# Tuning an antibody Fv against a Natrinema cupin

The target is a cupin from Natrinema, possibly a single domain of the protein: MRYSVVDPGDLERVDERPCDLRRLSDAAGMENVAINRFDAEPGEQLPLAYHSHETQEEVFVVLSGTLHVETPDEEFTVPQGSLFAVEPGAPQRAYNPDDADDSVSVIAVGAPAVDGDAVPYEPEE

The starting Fv, with its heavy chain (HC) and light chain (LC) each numbered sequentially: VH: QVQLVQSGAEVKKPGSSVKVSCKASGGLRSMPVASWVRQAPGQGLEWMGGIITVSKKANYAQKFQGRVTITADESSAYMELSSLRSEDTAVYYCATLIDTDTGFTVYYWGQGTLVTVSS VL: DIQMTQSPSTLSASVGDRVTITCRASQNIYKYVAWYQQKPGKAPNLLIYKASNLQTGVPSRFSGSGSGTEFTLTISSLQPDDLATYYCQQINKRYTFGQGTKVEVK

A model of the two together, with the target as the first chain:
């Protein structure tokens, strides 16, 4: 098919994730980009682990709420309507803090669509 | 490259419990989901359950609900199986995956732990 | 739990034969299936992930296909080293395995 519409509400959430993940690009049959919908309640994080990607560029587009991103150098806050971009090799952990008033909704885009390129990050304490 | 190292073989009596450990070479973050899989002699692979190590949320196969407890600390994941029977004699594997925000990733397996239940 | 029904349970084939193993899921699992090879006395090794992606180091004679509820693992030309038991696993939720297919070389 040349065209498709994917509604996240028509998809089942992925189990074994720290927050609500819906895999949009897979449902649309896309091969070159990974596009996912995340909805995180207060206290939930988006990734399974603090990590970096070896080759993939990643962006988070905040649809509602405020996204917080921990990095080795600083914390970022990303308001609704803004984009957070991550270059390959840069570690990060996106999350919604425990004391947040609302959930955060995010579209994450990764390109190229690769699997198995994640590297766990262990921050020094 | 993640290496999963499990605790050693155990011999147990019926009615007792066993706790098997699994340690990831890069620490707990190298094991973001710790799954436990067993294989009785001559039988197939059987997923028992798993734990999301950051949130400590465990999930169990219906068959093992009530007898298995999966936990994790800062360095290791653990599987405890209670009320052991001879049918629980098996090799117990831990396995993990490294997942991404935008993709699916690889499964690594531990070396296996033989648990023998004999009267 | 999602049931994975694997067939056949046992398969005998000659070197050079094309071998096909199938798994059927009890509900839609999109492309979230992995295939494993287990040789006697060893832990399983990943062959295929996300239905069709070949794991690094796995010979190109192995391939996977399918989506939704039906999935196949194919060995294009069976080799003696392929004597093993093969498992599918759904990796959508609560990660259940098929019952396995033992491949014997005639």
């Amino acid at each position: 098919m040349r065209y498709s519409v994917v509604d996240p509400g028509d998809l089942e959430r992925v189990d074994e994730r720290p927050c609500d993940l819906r895999r949009l690009s897979d449902a649309a049959g896309m091969e070159n980009v990974a596009i996912n919908r995340f909805d995180a309640e207060p206290g939930e994080q988006l990734p399974l682990a603090y990590h970096s990607h070896e080759t993939q560029e990643e962006v988070f587009v905040v649809l509602s709420g405020t996204l917080h991103v921990e990095t080795p150098d600083e914390e970022f806050t990303v308001p609704q309507g803004s984009l957070f971009a991550v270059e390959p090799g840069a570690p990060q952990r996106a999350y919604n803090p425990d004391d947040a008033d609302d959930s955060v909704s995010v579209i994450a885009v990764g390109a190229p669509a690769v699997d198995g390129d994640a590297v766990p990050y262990e921050p020094e304490e | 490259q993640v290496q999963l190292v499990q605790s050693g073989a155990e011999v147990k009596k019926p009615g007792s419990s066993v706790k098997v450990s699994c340690k990831a070479s890069g620490g707990l973050r190298s094991m973001p989901v710790a799954s436990w899989v067993r294989q009785a002699p001559g039988q197939g692979l059987e997923w028992m359950g798993g734990i999301i190590t950051v949130s400590k949320k465990a999930n169990y196969a219906q068959k093992f609900q009530g007898r298995v407890t999966i936990t994790a600390d800062e360095s290791s994941a653990y599987m405890e199986l209670s009320s052991l029977r001879s049918e629980d004699t098996a090799v117990y594997y831990c396995a993990t995956l490294i997942d991404t925000d935008t993709g699916f990733t690889v499964y690594y397996w531990g070396q296996g732990t033989l648990v023998t239940v004999s009267s | 739990d999602i049931q994975m029904t694997q067939s056949p349970s046992t398969l005998s084939a000659s070197v050079g034969d094309r071998v096909t193993i199938t798994c059927r899921a009890s509900q839609n699992i999109y492309k979230y299936v992995a295939w494993y090879q287990q040789k006697p006395g060893k832990a399983p090794n990943l062959l295929i992930y996300k239905a069709s992606n070949l794991q690094t180091g796995v010979p190109s004679r192995f391939s996977g296909s399918g989506s939704g509820t039906e999935f196949t693992l194919t060995i294009s030309s069976l080799q003696p080293d392929d004597l093993a038991t093969y498992y599918c696993q759904q990796i959508n939720k609560r990660y259940t395995f098929g019952q396995g297919t033992k491949v014997e070389v005639k």

All structures and outcomes here were computed from predicted interfaces, not measured.

## 1. HC D101V and LC Q27L

HC D101, in CDR-H3, hydrogen-bonded through its backbone to the target's N36 and lay against F38, near the like-charged E58 (residues without HC or LC belong to the target). LC Q27, in CDR-L1, only grazed E12. Put simply, the pair was predicted to make the binder stick about as tightly as before.

HC V101 kept the backbone bond and added P47 and F60, while LC L27 made no lasting contact. Burying an acid's negative charge near E58 should be costly, yet removing it brought no net gain here. The starting design remained the template.

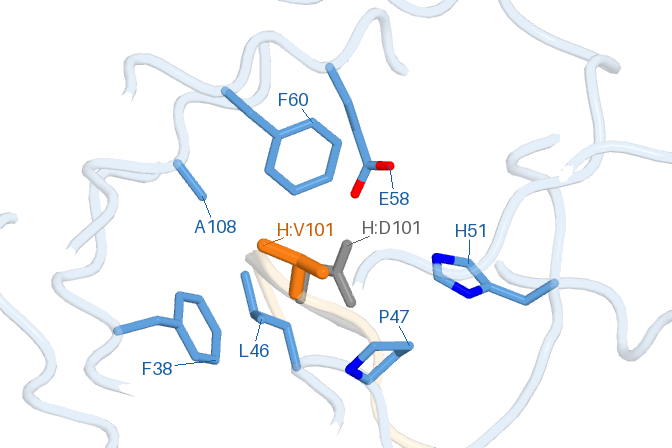
HC D101V near F38, P47, E58 and F60, with the old side chain gray, the new one orange and target residues blue. These views use one predicted model apiece and draw its polar contacts as dashes; the description keeps to bonds found in a majority of the models.

## 2. HC I52A, LC Y32D and LC N53R

HC I52, in CDR-H2, rested against E16 and R17. LC Y32, in CDR-L1, lay along R23 and hydrogen-bonded to D26, and LC N53, in CDR-L2, brushed D115. By the prediction, these mutations probably left the binder holding the target far less tightly, and they were discarded.

No reliable pose emerged, so there were no new contacts to read. Alanine offers less surface than isoleucine, and an aspartate beside D26 could be repelled, but no single mutation could be blamed.

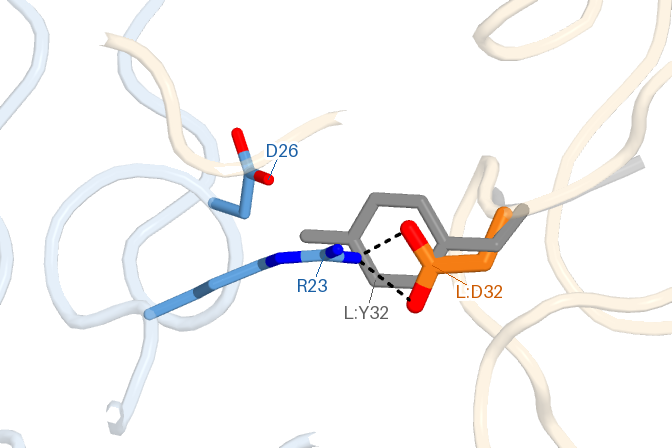
LC Y32D beside R23 and D26.

## 3. LC K93Q

LC K93, in CDR-L3, formed a salt bridge with E12 and touched D15. After the mutation, the modelled interface was plausibly more stable, and this candidate became the template.

LC Q93 hydrogen-bonded to E12 and still touched D15. Nearby, LC R94 gained a salt bridge with D15, LC N92 a hydrogen bond to R23, and LC Y30 contact with D26. The bridges from HC D99 to R23 and LC K50 to D26 disappeared. A neutral amide may have let the whole loop settle better, outweighing the lost charge pairs.

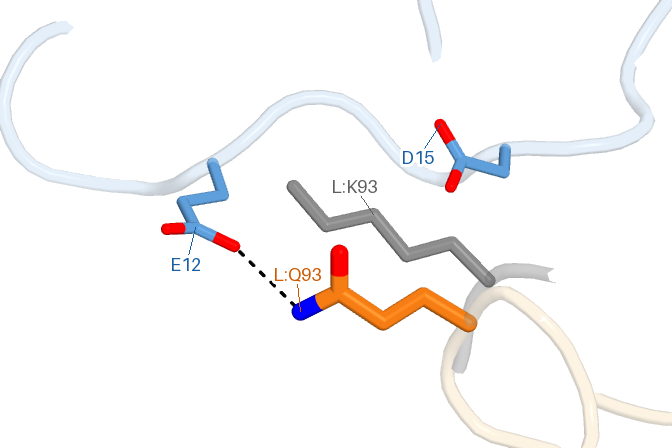
LC K93Q beside E12 and D15.

## 4. HC G103A and LC Y95F

HC G103, in CDR-H3, skimmed R23, and LC Y95, in CDR-L3, leaned on E16. Swapping in alanine and phenylalanine was predicted to give an about equally good binder, so the template stayed.

HC A103 only brushed R23 and D115, and LC F95 still leaned on E16. The tyrosine hydroxyl apparently contributed little.

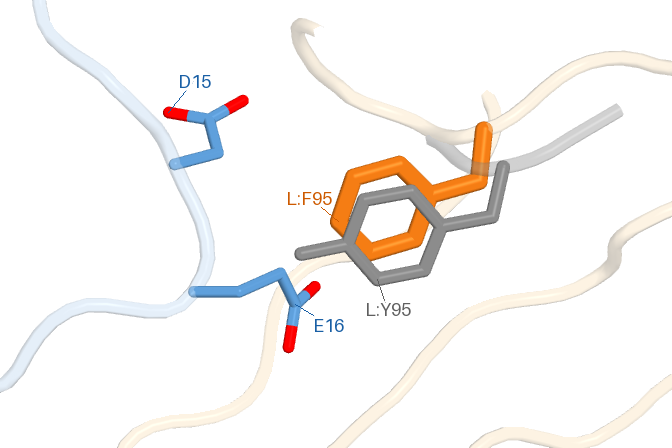
LC Y95F beside D15 and E16.

## 5. HC D99G and LC Y32F

HC D99, in CDR-H3, formed a salt bridge with R17 and touched L48. LC Y32 contacted R23 and hydrogen-bonded to D26. From what the model said, the pair likely diminished binding, and it was not kept.

HC G99 lost the bridge and only grazed L48 and A118. LC F32 kept its ring contacts but lacked the hydroxyl to bond with D26, which also lost LC Y30, although LC K50 bridged to it again. Either lost polar link, or a floppier CDR-H3, could have been responsible.

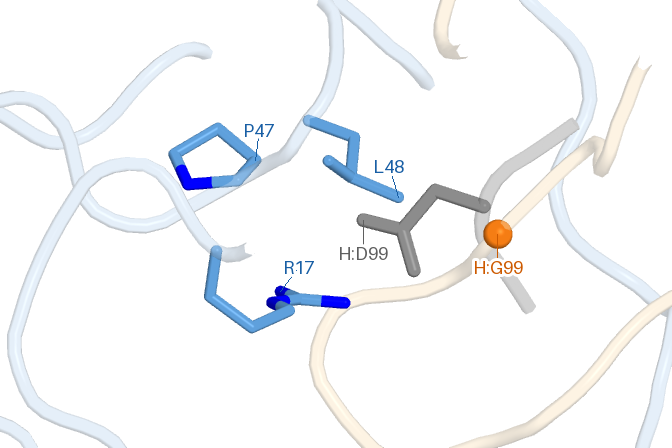
HC D99G near R17, P47 and L48.

## 6. HC V33I

HC V33, in CDR-H1, sat against L48. Put simply, isoleucine was expected to make the binder stick much as before, and the template was unchanged.

HC I33 met the same leucine. Both side chains suit a hydrophobic neighbour, and the extra carbon found no new partner.

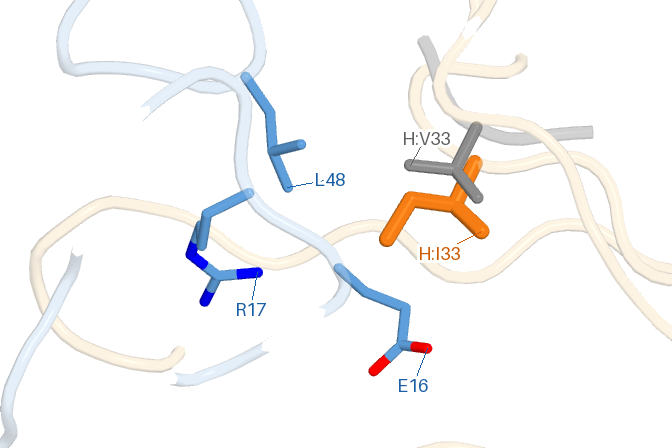
HC V33I near E16, R17 and L48.

## 7. HC T102G and HC F104N

In this template's CDR-H3, HC T102 only brushed R23, N36 and D115, while HC F104 lay against E16 and L48. The computed result was that the binder probably held about as tightly with both replaced, so the template stood.

Neither new residue made a lasting contact. HC P32 took up contact with L48 as HC D99 let go of it. This part of the loop seemed to be contributing little in this pose.

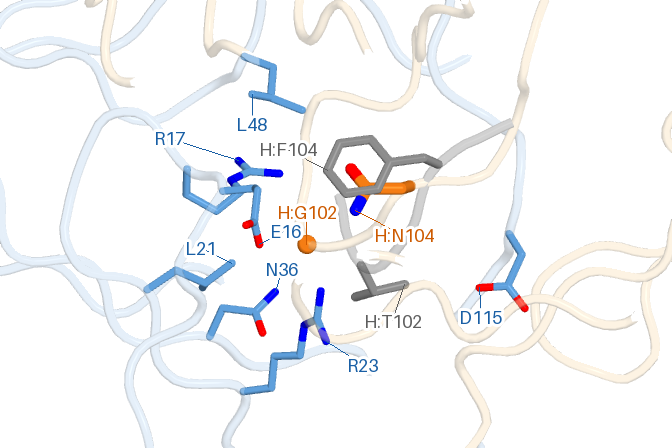
HC T102G and HC F104N near E16, R23, N36, L48 and D115.

## 8. HC D99N

HC D99 paired with R17 and touched L48. With asparagine there, the predicted interface was plausibly as stable as before, and the mutation was not adopted.

HC N99 gave up both interactions but hydrogen-bonded to R17 through its backbone. The charge therefore looked dispensable, suggesting that candidate 5 had suffered from the glycine, the missing LC Y32 hydroxyl, or both.

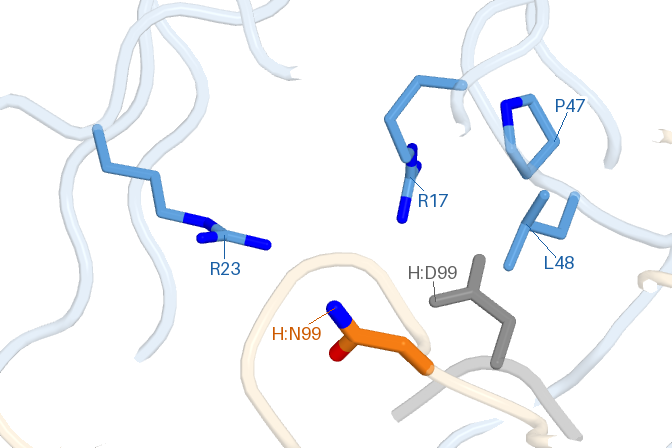
HC D99N near R17, R23, P47 and L48.

## 9. HC T102Y

HC T102 had only glancing contact with R23, N36 and D115. Swapping in tyrosine gave a binder predicted to be about as good, leaving the template in place.

HC Y102 reached A34. There was evidently room for a ring, though that contact seemed to add little.

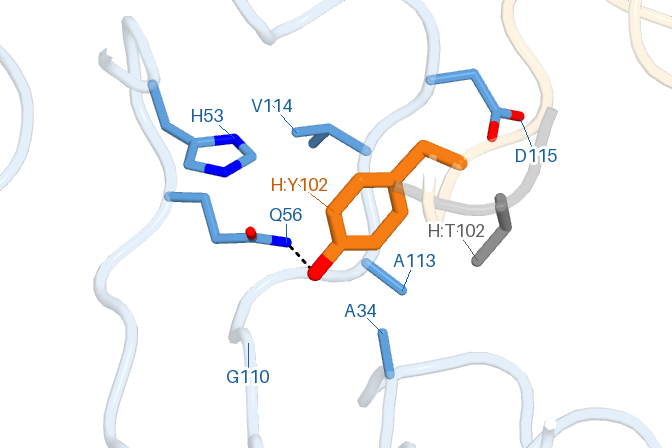
HC T102Y near A34, H53, Q56 and D115.

## 10. LC R94G

LC R94, in CDR-L3, formed a salt bridge with D15. According to the model, glycine there likely diminished binding, and it was rejected.

LC G94 hardly reached D15, and a new contact between HC P32 and L48 did not compensate. Arginine complements this acidic target loop, so the lost bridge was the likely cause, perhaps along with added flexibility.

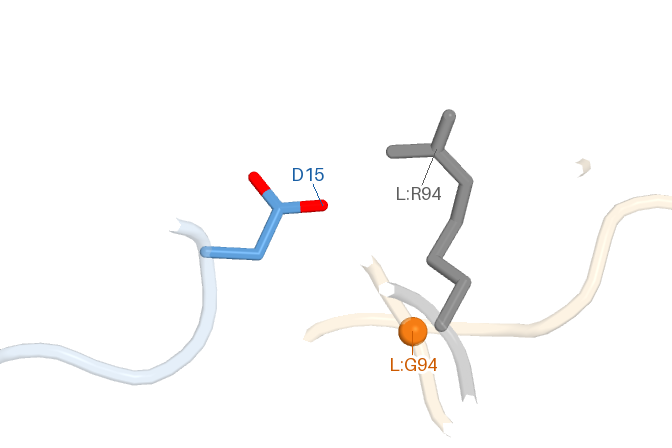
LC R94G beside D15.

## 11. HC T102P

HC T102 still sat loosely near R23, N36 and D115. Put simply, proline was predicted to leave the binder sticking about as well, and the template stayed.

HC P102 skimmed N36, H53 and A118. HC D101 was no longer close to E58, and HC P32 replaced HC D99 against L48. Tolerance of glycine, tyrosine and proline suggested that this pose asked little of the position.

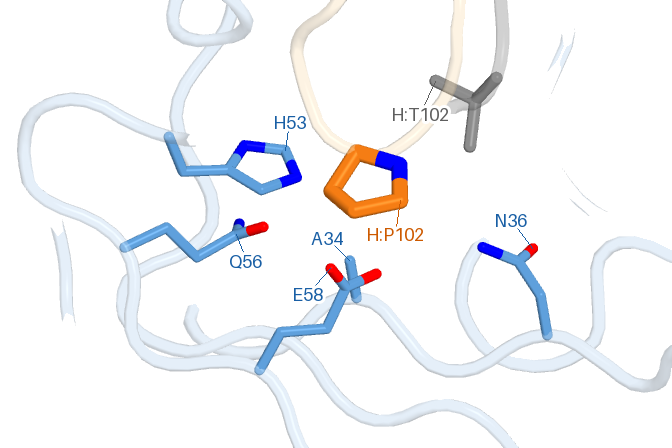
HC T102P near A34, N36, H53, Q56 and E58, with the old binder laid onto the new pose.

## 12. LC N92Y and LC Y95R

In CDR-L3, LC N92 hydrogen-bonded to R23 and LC Y95 leaned on E16. In the prediction, the pair probably left the binder gripping more tightly, and it became the new template.

LC Y92 lay against R23 and bonded to it through its backbone, while LC R95 formed a salt bridge with E16. LC Q93 also drew closer to E12 and bonded to the backbone of D15. A ring beside an arginine and a positive charge facing a glutamate could both have helped, but neither mutation was tested alone.

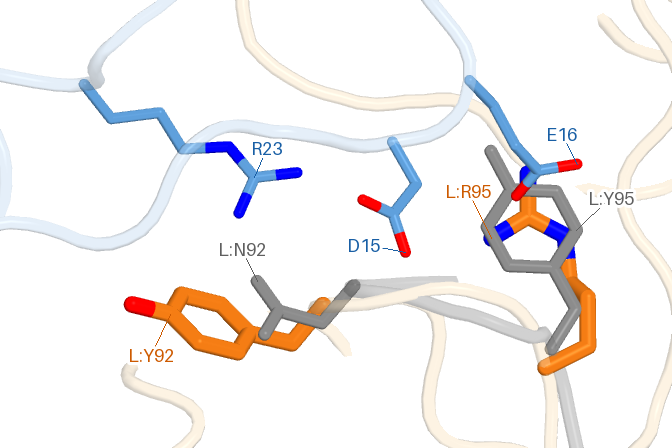
LC N92Y and LC Y95R near D15, E16 and R23.

## 13. HC V33I, HC S55D and HC T102Y

HC V33 touched L48, HC S55 in CDR-H2 had no lasting contact, and HC T102 grazed N36. The modelled interface after these mutations was plausibly just as stable, so none was kept.

HC I33 added E16, HC D55 met P18, and HC Y102 hydrogen-bonded to E58. However, HC T100 lost its backbone bond to R17 and LC Q93 loosened against E12. Gains and losses may have cancelled.

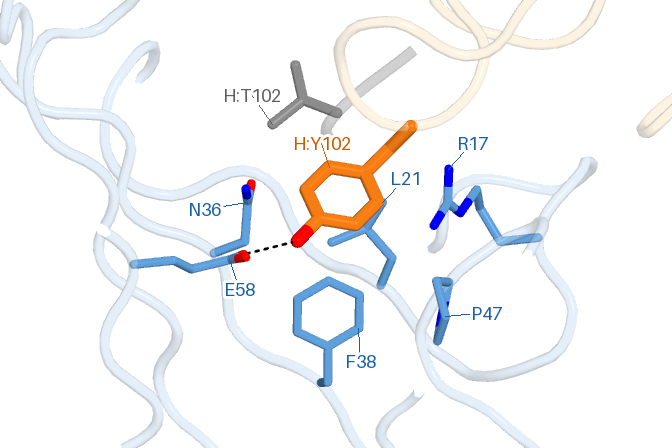
HC T102Y near R17, N36, F38 and E58, with the old binder laid onto the new pose.

## 14. HC I98L and HC T102F

HC I98, in CDR-H3, had no stable partner, and HC T102 only grazed N36. Swapping in leucine and phenylalanine was expected to leave an about equally good binder, and the template held.

HC L98 reached A118 and P120, and HC F102 nestled among A34, N36, Q56, E58 and A108 to G110. The contacts did not explain why so much new packing brought no clear gain.

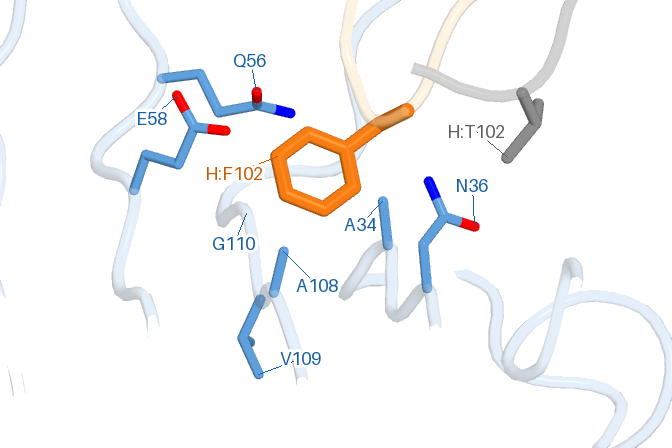
HC T102F among A34, N36, Q56, E58 and A108 to G110, with the old binder laid onto the new pose.

## 15. HC V33I, HC T102Y and HC V106R

HC V33 touched L48, HC T102 grazed N36, and HC V106, in CDR-H3, had no lasting contact. From what the model said, the trio likely enhanced binding, and it became the template.

The pose shifted. HC I33 touched E16 and L48, HC Y102 settled against P47, L48 and H51, and HC F104 gained A49. HC D101 left E58 and formed salt bridges with R17 and R23, though HC T100 lost its bond to R17. Moving that acid from a like charge to opposite charges may explain the gain.

HC R106 made no lasting contact, so any effect was presumably indirect. Candidate 13 shared the other two mutations but also carried HC S55D, so the arginine's role was not isolated.

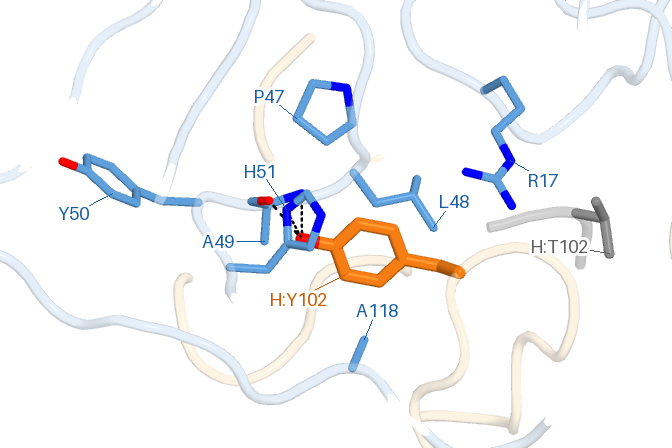
HC T102Y near R17, P47, L48, A49 and H51, with the old binder laid onto the new pose.

## The resulting design

Candidate 15 was the best overall, with a confidently modelled interface and far better predicted binding than the start. It carried LC N92Y, LC K93Q, LC Y95R, HC V33I, HC T102Y and HC V106R.

Its sequences: VH: QVQLVQSGAEVKKPGSSVKVSCKASGGLRSMPIASWVRQAPGQGLEWMGGIITVSKKANYAQKFQGRVTITADESSAYMELSSLRSEDTAVYYCATLIDTDYGFTRYYWGQGTLVTVSS VL: DIQMTQSPSTLSASVGDRVTITCRASQNIYKYVAWYQQKPGKAPNLLIYKASNLQTGVPSRFSGSGSGTEFTLTISSLQPDDLATYYCQQIYQRRTFGQGTKVEVK

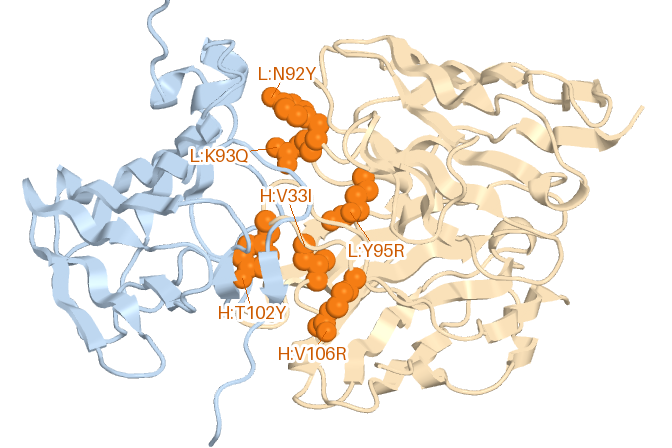
The whole final complex, with the target pale blue, the binder pale orange and side chains that differ from the start as orange spheres.

## What this target wants from a binder

The predictions favored a CDR-L3 matched to the acidic loop from E12 to E16: arginines at LC 94 and LC 95 facing D15 and E16, but neutral glutamine at LC 93. The single mutations LC K93Q and LC R94G gave the clearest evidence. Tyrosines at LC 92 and LC 32 lay against R23, with the latter also bonding to D26.

On the heavy chain, the favored pose placed aspartates at HC 99 and HC 101 against the R17 and R23 patch, although asparagine had served at HC 99 in an earlier template. Hydrophobic or aromatic side chains at HC 33, HC 102 and HC 104 covered P47 to H51, and HC I52 rested on E16 and R17.

The predictions argued against stripping the side chain from LC R94. They also warned against removing the LC Y32 hydroxyl, putting an acid at that position, or shrinking HC I52 or HC D99, though those changes were only tested in combinations. Extra bulk at HC 102 was not enough by itself, and the predictions favored it only alongside other mutations and a shifted pose.